# Side chains at the interface of a minibinder and a bacterial HIT domain protein

The target, a bacterial HIT domain-containing protein: MSDCLFCKLVSGEIPSAKVYEDDVCYAFDDIEPEAPVHTLIVPKKHYANLQDDVPPELLGHLLSVVPKVAELKGVDKTGFRCVINTGEDSAATVAHLHIHMLGGVKMGRFTFENSQRAE

The starting minibinder: SLEGMSIKELVEEILRLPPDDPRIERIFDEMIRRDPENYPNATGSGLARAMRGSPFAARILRKFLERLARQ

Modelled complex:
Amino acid sequence: MSDCLFCKLVSGEIPSAKVYEDDVCYAFDDIEPEAPVHTLIVPKKHYANLQDDVPPELLGHLLSVVPKVAELKGVDKTGFRCVINTGEDSAATVAHLHIHMLGGVKMGRFTFENSQRAE
Amino acid sequence: SLEGMSIKELVEEILRLPPDDPRIERIFDEMIRRDPENYPNATGSGLARAMRGSPFAARILRKFLERLARQ
């Protein structure tokens, strides 16, 4: 809680570019966007990632908010991609569950570098 | 005085000063005074502490300030 950047953004202790808020979730623009539209949707309660025993009803709610956020950001008709990173191989950086919503550009297929760890 | 400076000038001063300079807190206090809706639970002391805190939190806050200065 005290060291989690996203908890501080949700609480308002650190300012954010807020897009959407309700009783249980918070959405804000990523300050280092990977696409012309890059918005994060997070639960207000702290869960580290999808493996943190997250209530199914909260997961459903977070996903249900994405279409509303897409409309607010103007990517509902052109399309968007949602990504949830878990673990080191996904390049996850912040241990607070967040959905990346990416849009505003034509995006390529899923591809991965061959030099990465073989599994 | 701080009251006569633009938001851009206030941000530039924060970014110029050493992280432990006591003027940073006063500049954040002025920014919060002008637009409290943009800083709902922030305090000048809390933001100043974030600038001195973890490199990740400080970098995110600096990027927010840079975005604000471009508006």
């Amino acid at each position: 809680m005290s060291d989690c950047l996203f908890c501080k953004l949700v609480s308002g202790e650190i300012p954010s570019a807020k897009v959407y808020e309700d009783d249980v979730c918070y959405a804000f623009d990523d300050i280092e966007p990977e696409a012309p539209v890059h918005t994060l949707i997070v639960p207000k309660k702290h869960y580290a990632n999808l493996q943190d025993d997250v209530p199914p009803e909260l997961l459903g709610h977070l996903l249900s908010v994405v279409p509303k956020v897409a409309e607010l950001k103007g990517v509902d008709k052109t399309g968007f991609r949602c990504v949830i990173n878990t673990g080191e191989d996904s390049a996850a950086t912040v241990a607070h569950l967040h959905i990346h919503m990416l849009g505003g550009v034509k995006m390529g297929r899923f591809t991965f570098e061959n030099s990465q760890r073989a599994e | 005085s701080l009251e006569g400076m633009s938001i851009k000038e206030l941000v530039e001063e924060i970014l110029r000063l050493p992280p432990d300079d006591p003027r940073i807190e006063r500049i954040f206090d002025e920014m919060i005074r002008r637009d409290p809706e943009n800083y709902p639970n922030a305090t000048g002391s809390g933001l100043a502490r974030a600038m001195r805190g973890s490199p990740f939190a400080a970098r995110i806050l600096r990027k927010f300030l840079e975005r604000l200065a471009r508006q």

The site includes the target's hydrophobic Leu5, Ile14, Pro15 and Ile31, its charged Asp3, Lys8 and Glu32, and the backbone around Gly12. The binder meets it with a loop and its fourth helix. All structures and outcomes here are computed predictions, untested by experiment. Each step mutates the incumbent, the best design so far, which stays unless beaten.

## 1. Pro40 and Phe56

Would valine in place of Pro40 and leucine in place of Phe56 change predicted binding? No, it is essentially the same.

Val40 gives up proline's contact with target Gly12, and Leu56 keeps target Leu5 but misses Val94. Neither lost contact seems essential.

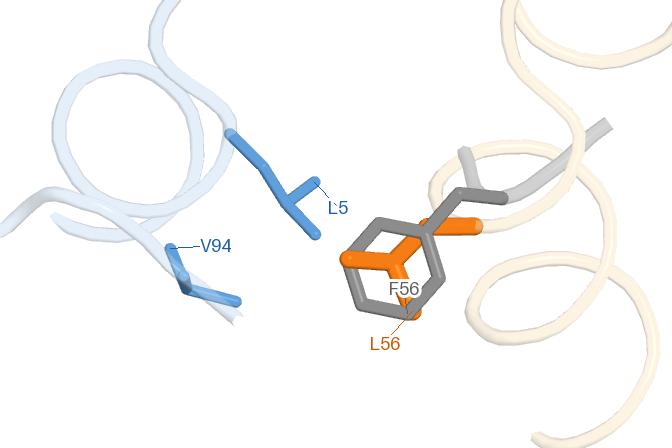
Leucine in place of Phe56 near target Leu5 and Val94, with the old side chain gray, the new one orange and target residues blue. Here and below, any dashes link polar atoms that lie close in one sampled model; the description keeps to bonds found in a majority of the models.

## 2. Leu47 and Arg67

With serine in place of Leu47 and histidine in place of Arg67, is predicted binding tighter or looser? Far looser.

Leu47, on the third helix, grazes target Glu13, Ile14 and Pro15, while Arg67 pairs with target Asp29 and touches Ile31. The variant has no reliable placement on the target, and either mutation could be responsible.

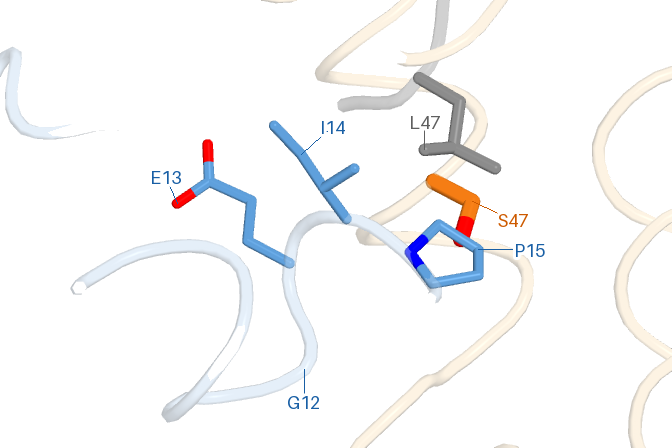
Serine in place of Leu47, with target Gly12 through Pro15.

## 3. Tyr39 and Ala57

With phenylalanine in place of Tyr39 and histidine in place of Ala57, does predicted binding go down? No, it goes up sharply, and both mutations carry forward.

Either ring at 39 rests on target Pro15. Ala57 has no stable contact, whereas His57 fits against target Asp3, Leu5, Lys8 and Ile14, hydrogen bonding to Lys8 and the Asp3 backbone. Histidine looks the likelier contributor, though this step cannot separate the two.

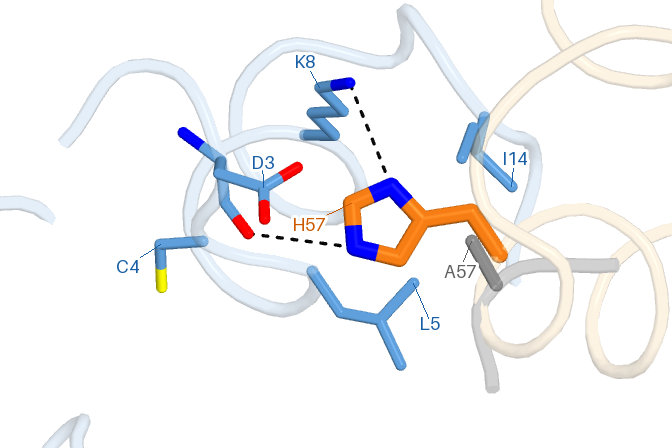
Histidine in place of Ala57, with target Asp3, Leu5, Lys8 and Ile14.

## 4. Leu47

Does phenylalanine in place of Leu47 outperform the incumbent in predicted binding? No, it underperforms.

The ring presses on target Glu13, Ile14 and Pro15, which leucine only brushes, but binder Asn41 loses target Ser11 and Gly12. The added bulk may displace the binder's loop.

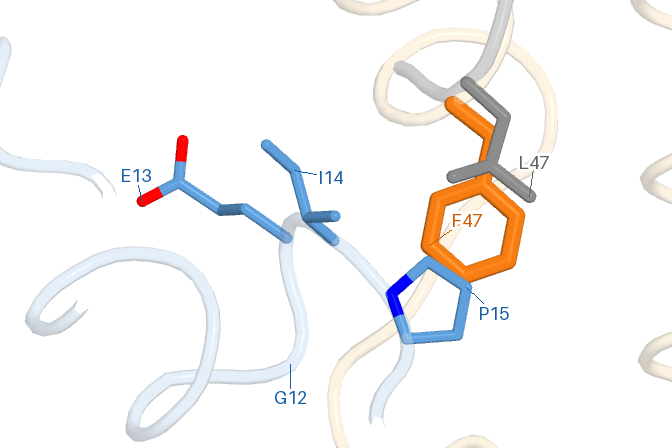
Phenylalanine in place of Leu47, with target Gly12 through Pro15.

## 5. Leu47, Ile60 and Leu61

What happens with alanine in place of Leu47, leucine in place of Ile60 and glutamate in place of Leu61? Predicted affinity falls steeply.

In the incumbent, Ile60 covers target Leu5 and Ile31, and Leu61 covers Pro15. No dependable complex emerges for the variant. A charge beside that hydrophobic patch is a plausible cause, but the other mutations may contribute.

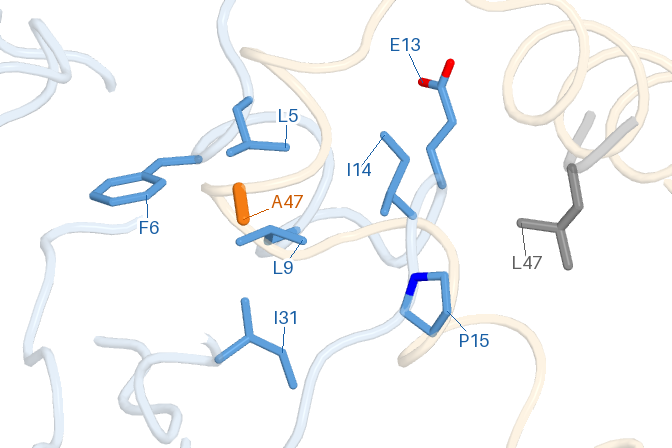
Alanine in place of Leu47, overlaid on the incumbent's pose, with target residues including Glu13, Ile14 and Pro15.

## 6. His57 and Leu61

Do methionine in place of His57 and valine in place of Leu61 leave predicted affinity intact? No, it drops greatly.

Met57 touches target Leu5, Lys8 and Ile14 without histidine's hydrogen bonds, and the shorter Val61 misses target Pro15. Binder Lys63 also loses its salt bridge to target Glu32, and Phe64 its contact with target Ser16.

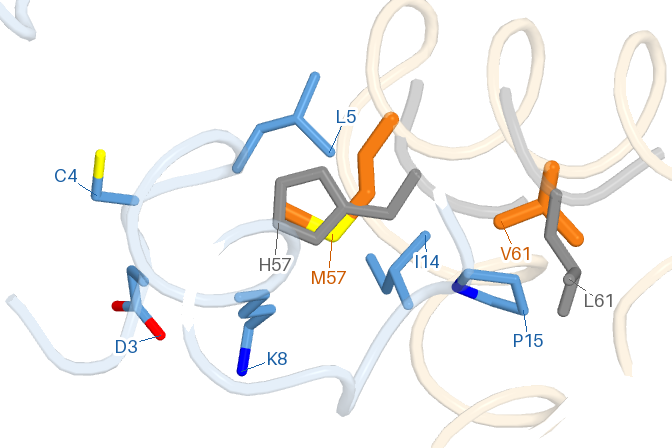
Methionine in place of His57 and valine in place of Leu61, with target Leu5, Lys8, Ile14 and Pro15.

## 7. Ala42 and Phe64

Would leucine in place of Ala42 and valine in place of Phe64 change predicted binding? Yes, it becomes much weaker.

Ala42 skims target Gly12 and Glu13, and Phe64 lies on target Pro15 and Ser16. The variant cannot be placed with confidence, so crowding in the loop and loss of the ring both remain possible explanations.

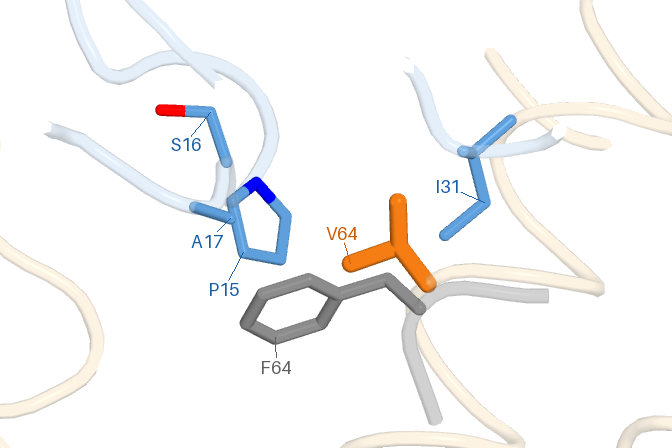
Valine in place of Phe64, with target Pro15, Ser16, Ala17 and Ile31.

## 8. His57

With tyrosine in place of His57, is predicted binding tighter or looser than the incumbent's? Much looser.

Tyrosine still bonds to the target's Asp3 backbone but loses the Lys8 hydrogen bond and the Ile14 contact. Binder Phe56, Ile60 and Lys63 also lose contacts, suggesting that the larger ring shifts the helix.

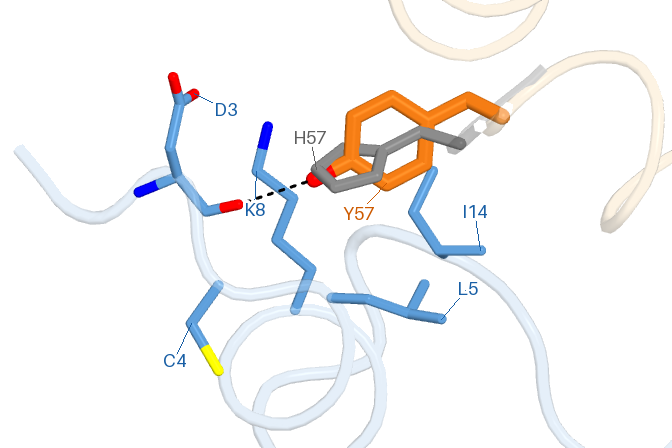
Tyrosine in place of His57, with target Asp3, Leu5, Lys8 and Ile14.

## 9. Asn41, Phe56 and His57

With tyrosine in place of Asn41 and tryptophan in place of both Phe56 and His57, does predicted binding go down? Yes, it drops sharply.

Asn41 and His57 supply hydrogen bonds to the target's backbone, and Phe56 covers target Leu5 and Val94. The larger rings yield no trustworthy complex, perhaps through crowding.

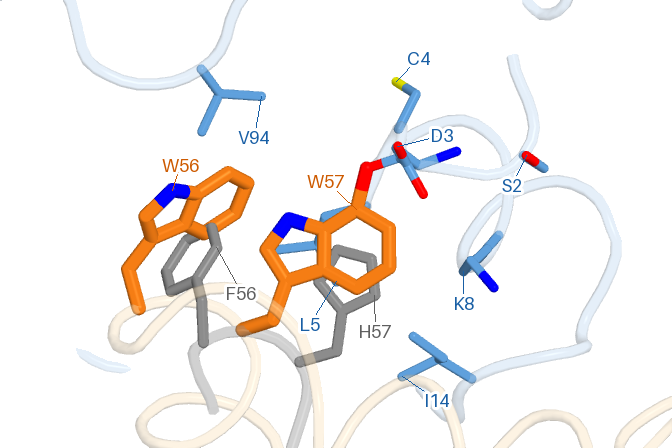
Tryptophan in place of Phe56 and His57, with target Asp3, Leu5, Lys8 and Val94.

## 10. Ala42

Does histidine in place of Ala42 outperform the incumbent in predicted binding? No, it falls far short.

This mutation alone leaves the binder without a reliable placement. Alanine sits beside target Gly12 and Glu13, where there is probably too little room for a ring.

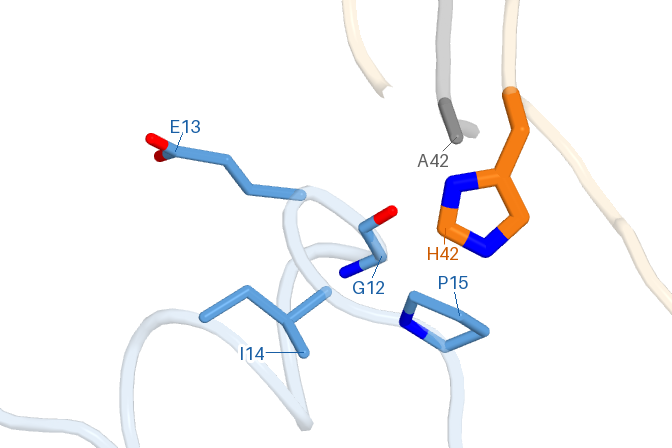
Histidine in place of Ala42, with target Gly12 through Pro15.

## 11. Arg59 and Lys63

What happens with lysine in place of Arg59 and histidine in place of Lys63? Predicted affinity falls a long way.

Lys59 preserves a salt bridge to target Glu32, but the shorter, mostly neutral His63 does not. Binder His57 also loses its hydrogen bond to target Lys8, and Arg67 leaves target Ile31, so the cost may extend beyond charge pairing.

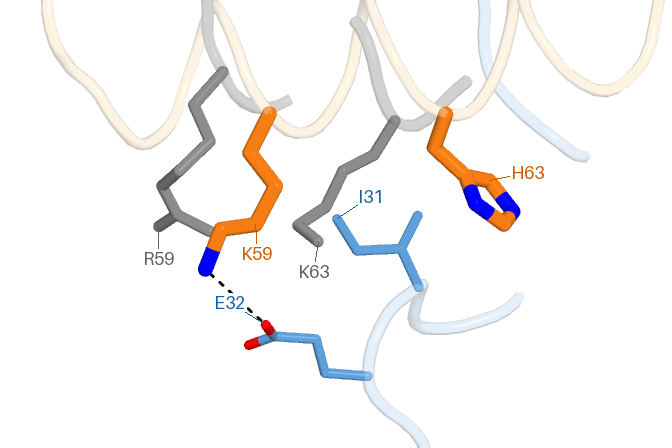
Lysine in place of Arg59 and histidine in place of Lys63, with target Ile31 and Glu32.

## 12. Asn41, Arg59 and Lys63

Do serine in place of Asn41, glutamine in place of Arg59 and arginine in place of Lys63 leave predicted affinity intact? No, it drops.

Ser41 and Arg63 reproduce their predecessors' contacts. Neutral Gln59 loses the salt bridge to target Glu32, a likely cause, although binder Ile60 also slips off target Ile31.

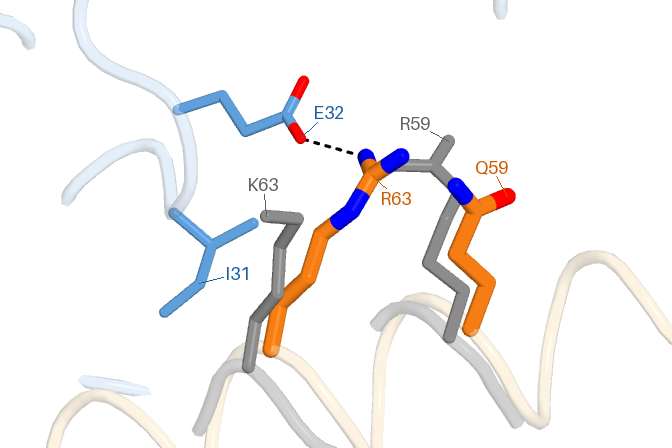
Glutamine in place of Arg59 and arginine in place of Lys63, with target Ile31 and Glu32.

## 13. Ser54

Would asparagine in place of Ser54 change predicted binding? Yes, it becomes stronger, and this variant is the new incumbent.

From its loop, serine hardly reaches target Asp3. The longer asparagine donates a hydrogen bond to it, which probably explains the gain.

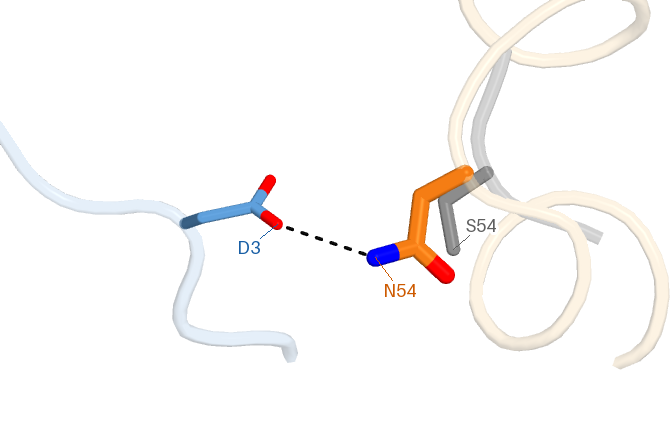
Asparagine in place of Ser54, with target Asp3.

## 14. His57

With alanine in place of His57, is predicted binding tighter or looser? Far looser.

Alanine only grazes target Leu5 and Ile14, and histidine's hydrogen bonds to target Asp3, Leu5 and Lys8 vanish. Binder Asn54 also releases Asp3, and a backbone bond from Ala42 to target Gly12 does not compensate. This isolates the value of His57 in this incumbent.

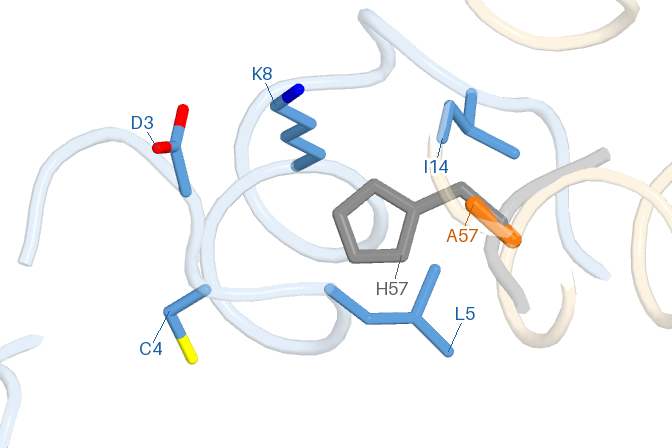
Alanine in place of His57, with target Asp3, Leu5, Lys8 and Ile14.

## 15. His57

With methionine in place of His57, does predicted binding go down? Yes, though less than with alanine.

The hydrogen bonds from binder positions 57 and 54 again disappear, but methionine still lies against target Leu5, Lys8 and Ile14. Filling this space seems to provide part of histidine's benefit.

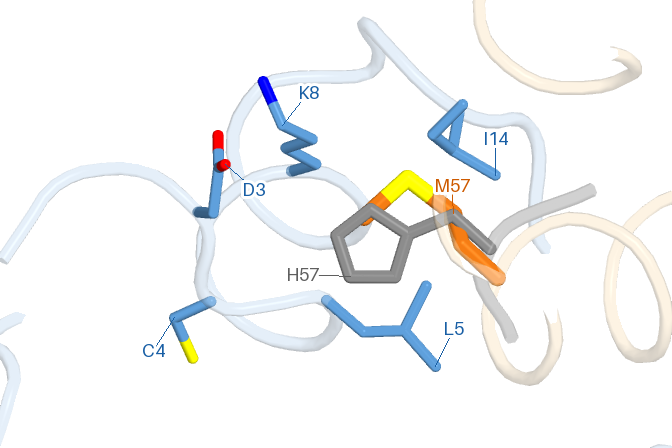
Methionine in place of His57, with target Asp3, Leu5, Lys8 and Ile14.

## 16. Asn38, Phe39 and Ile60

Does a variant with arginine in place of Asn38, tyrosine in place of Phe39 and tyrosine in place of Ile60 outperform the incumbent? Yes, it is predicted to bind better, and all three mutations carry forward.

Tyr60 keeps target Leu5 and Ile31, adds Leu9 and Ile14, and hydrogen bonds to the Pro15 backbone. Contacts at 38 and 39 are unchanged, so Tyr60 is the likeliest contributor, though it is not tested alone. Binder Asn41 and Ala42 gain backbone bonds to target Gly12, while His57 loses its bond to target Lys8.

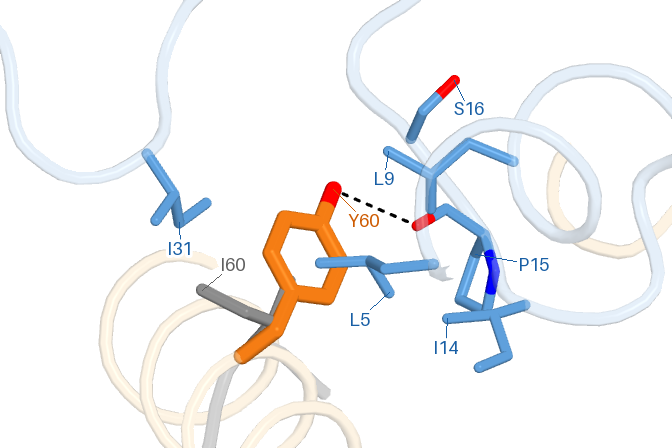
Tyrosine in place of Ile60, with target Leu5, Leu9, Ile14, Pro15 and Ile31.

## 17. His57

What happens with methionine in place of His57 in this incumbent? Predicted affinity holds about steady, and histidine stays.

Methionine forgoes the backbone hydrogen bonds but now touches target Asp3 and Cys4 as well as Leu5, Lys8 and Ile14. Binder Asn54 gains a bond to the Asp3 backbone, amid gains and losses in packing elsewhere. The cost of this mutation appears to depend on its neighbors.

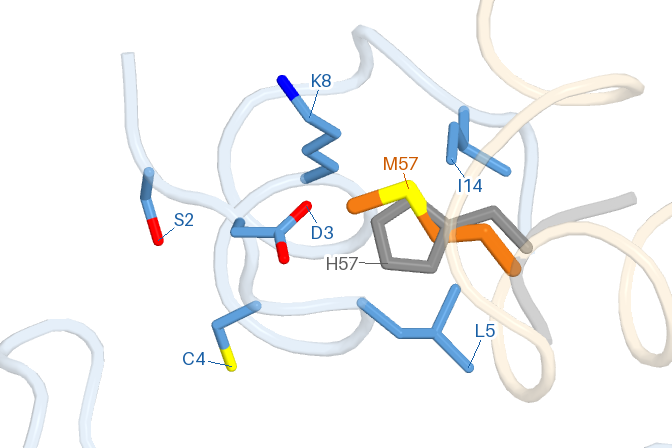
Methionine in place of His57, with target Asp3, Cys4, Leu5, Lys8 and Ile14.

## The best design and what the target favors

The best design comes from step 16 and is predicted to bind far better than the start, from which it differs by Arg38, Asn54, His57 and Tyr60: SLEGMSIKELVEEILRLPPDDPRIERIFDEMIRRDPERYPNATGSGLARAMRGNPFHARYLRKFLERLARQ

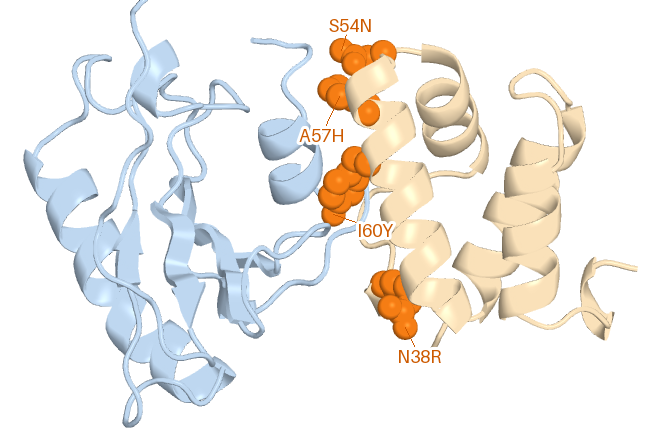
The final complex, with the target pale blue, the binder pale orange and side chains that differ from the start as orange spheres.

The predictions favor a fourth helix that covers the target's hydrophobic patch, with tyrosine at 60 supplying both a ring and a hydrogen bond, supported by Leu61 and Phe64. Position 57 favors histidine, with methionine matching it only in the final background. Around this core, they favor asparagine at 54 for target Asp3, long positive side chains at 59 and 63 near target Glu32, an aromatic ring at 39 on target Pro15, and a small residue at 42 beside target Gly12.

They disfavor alanine or tyrosine at 57, histidine at 42 and phenylalanine at 47. Shrinking 61 or 64, placing an acid at 61 and removing the charge at 59 or 63 also look costly, although those mutations appear only in combination with others.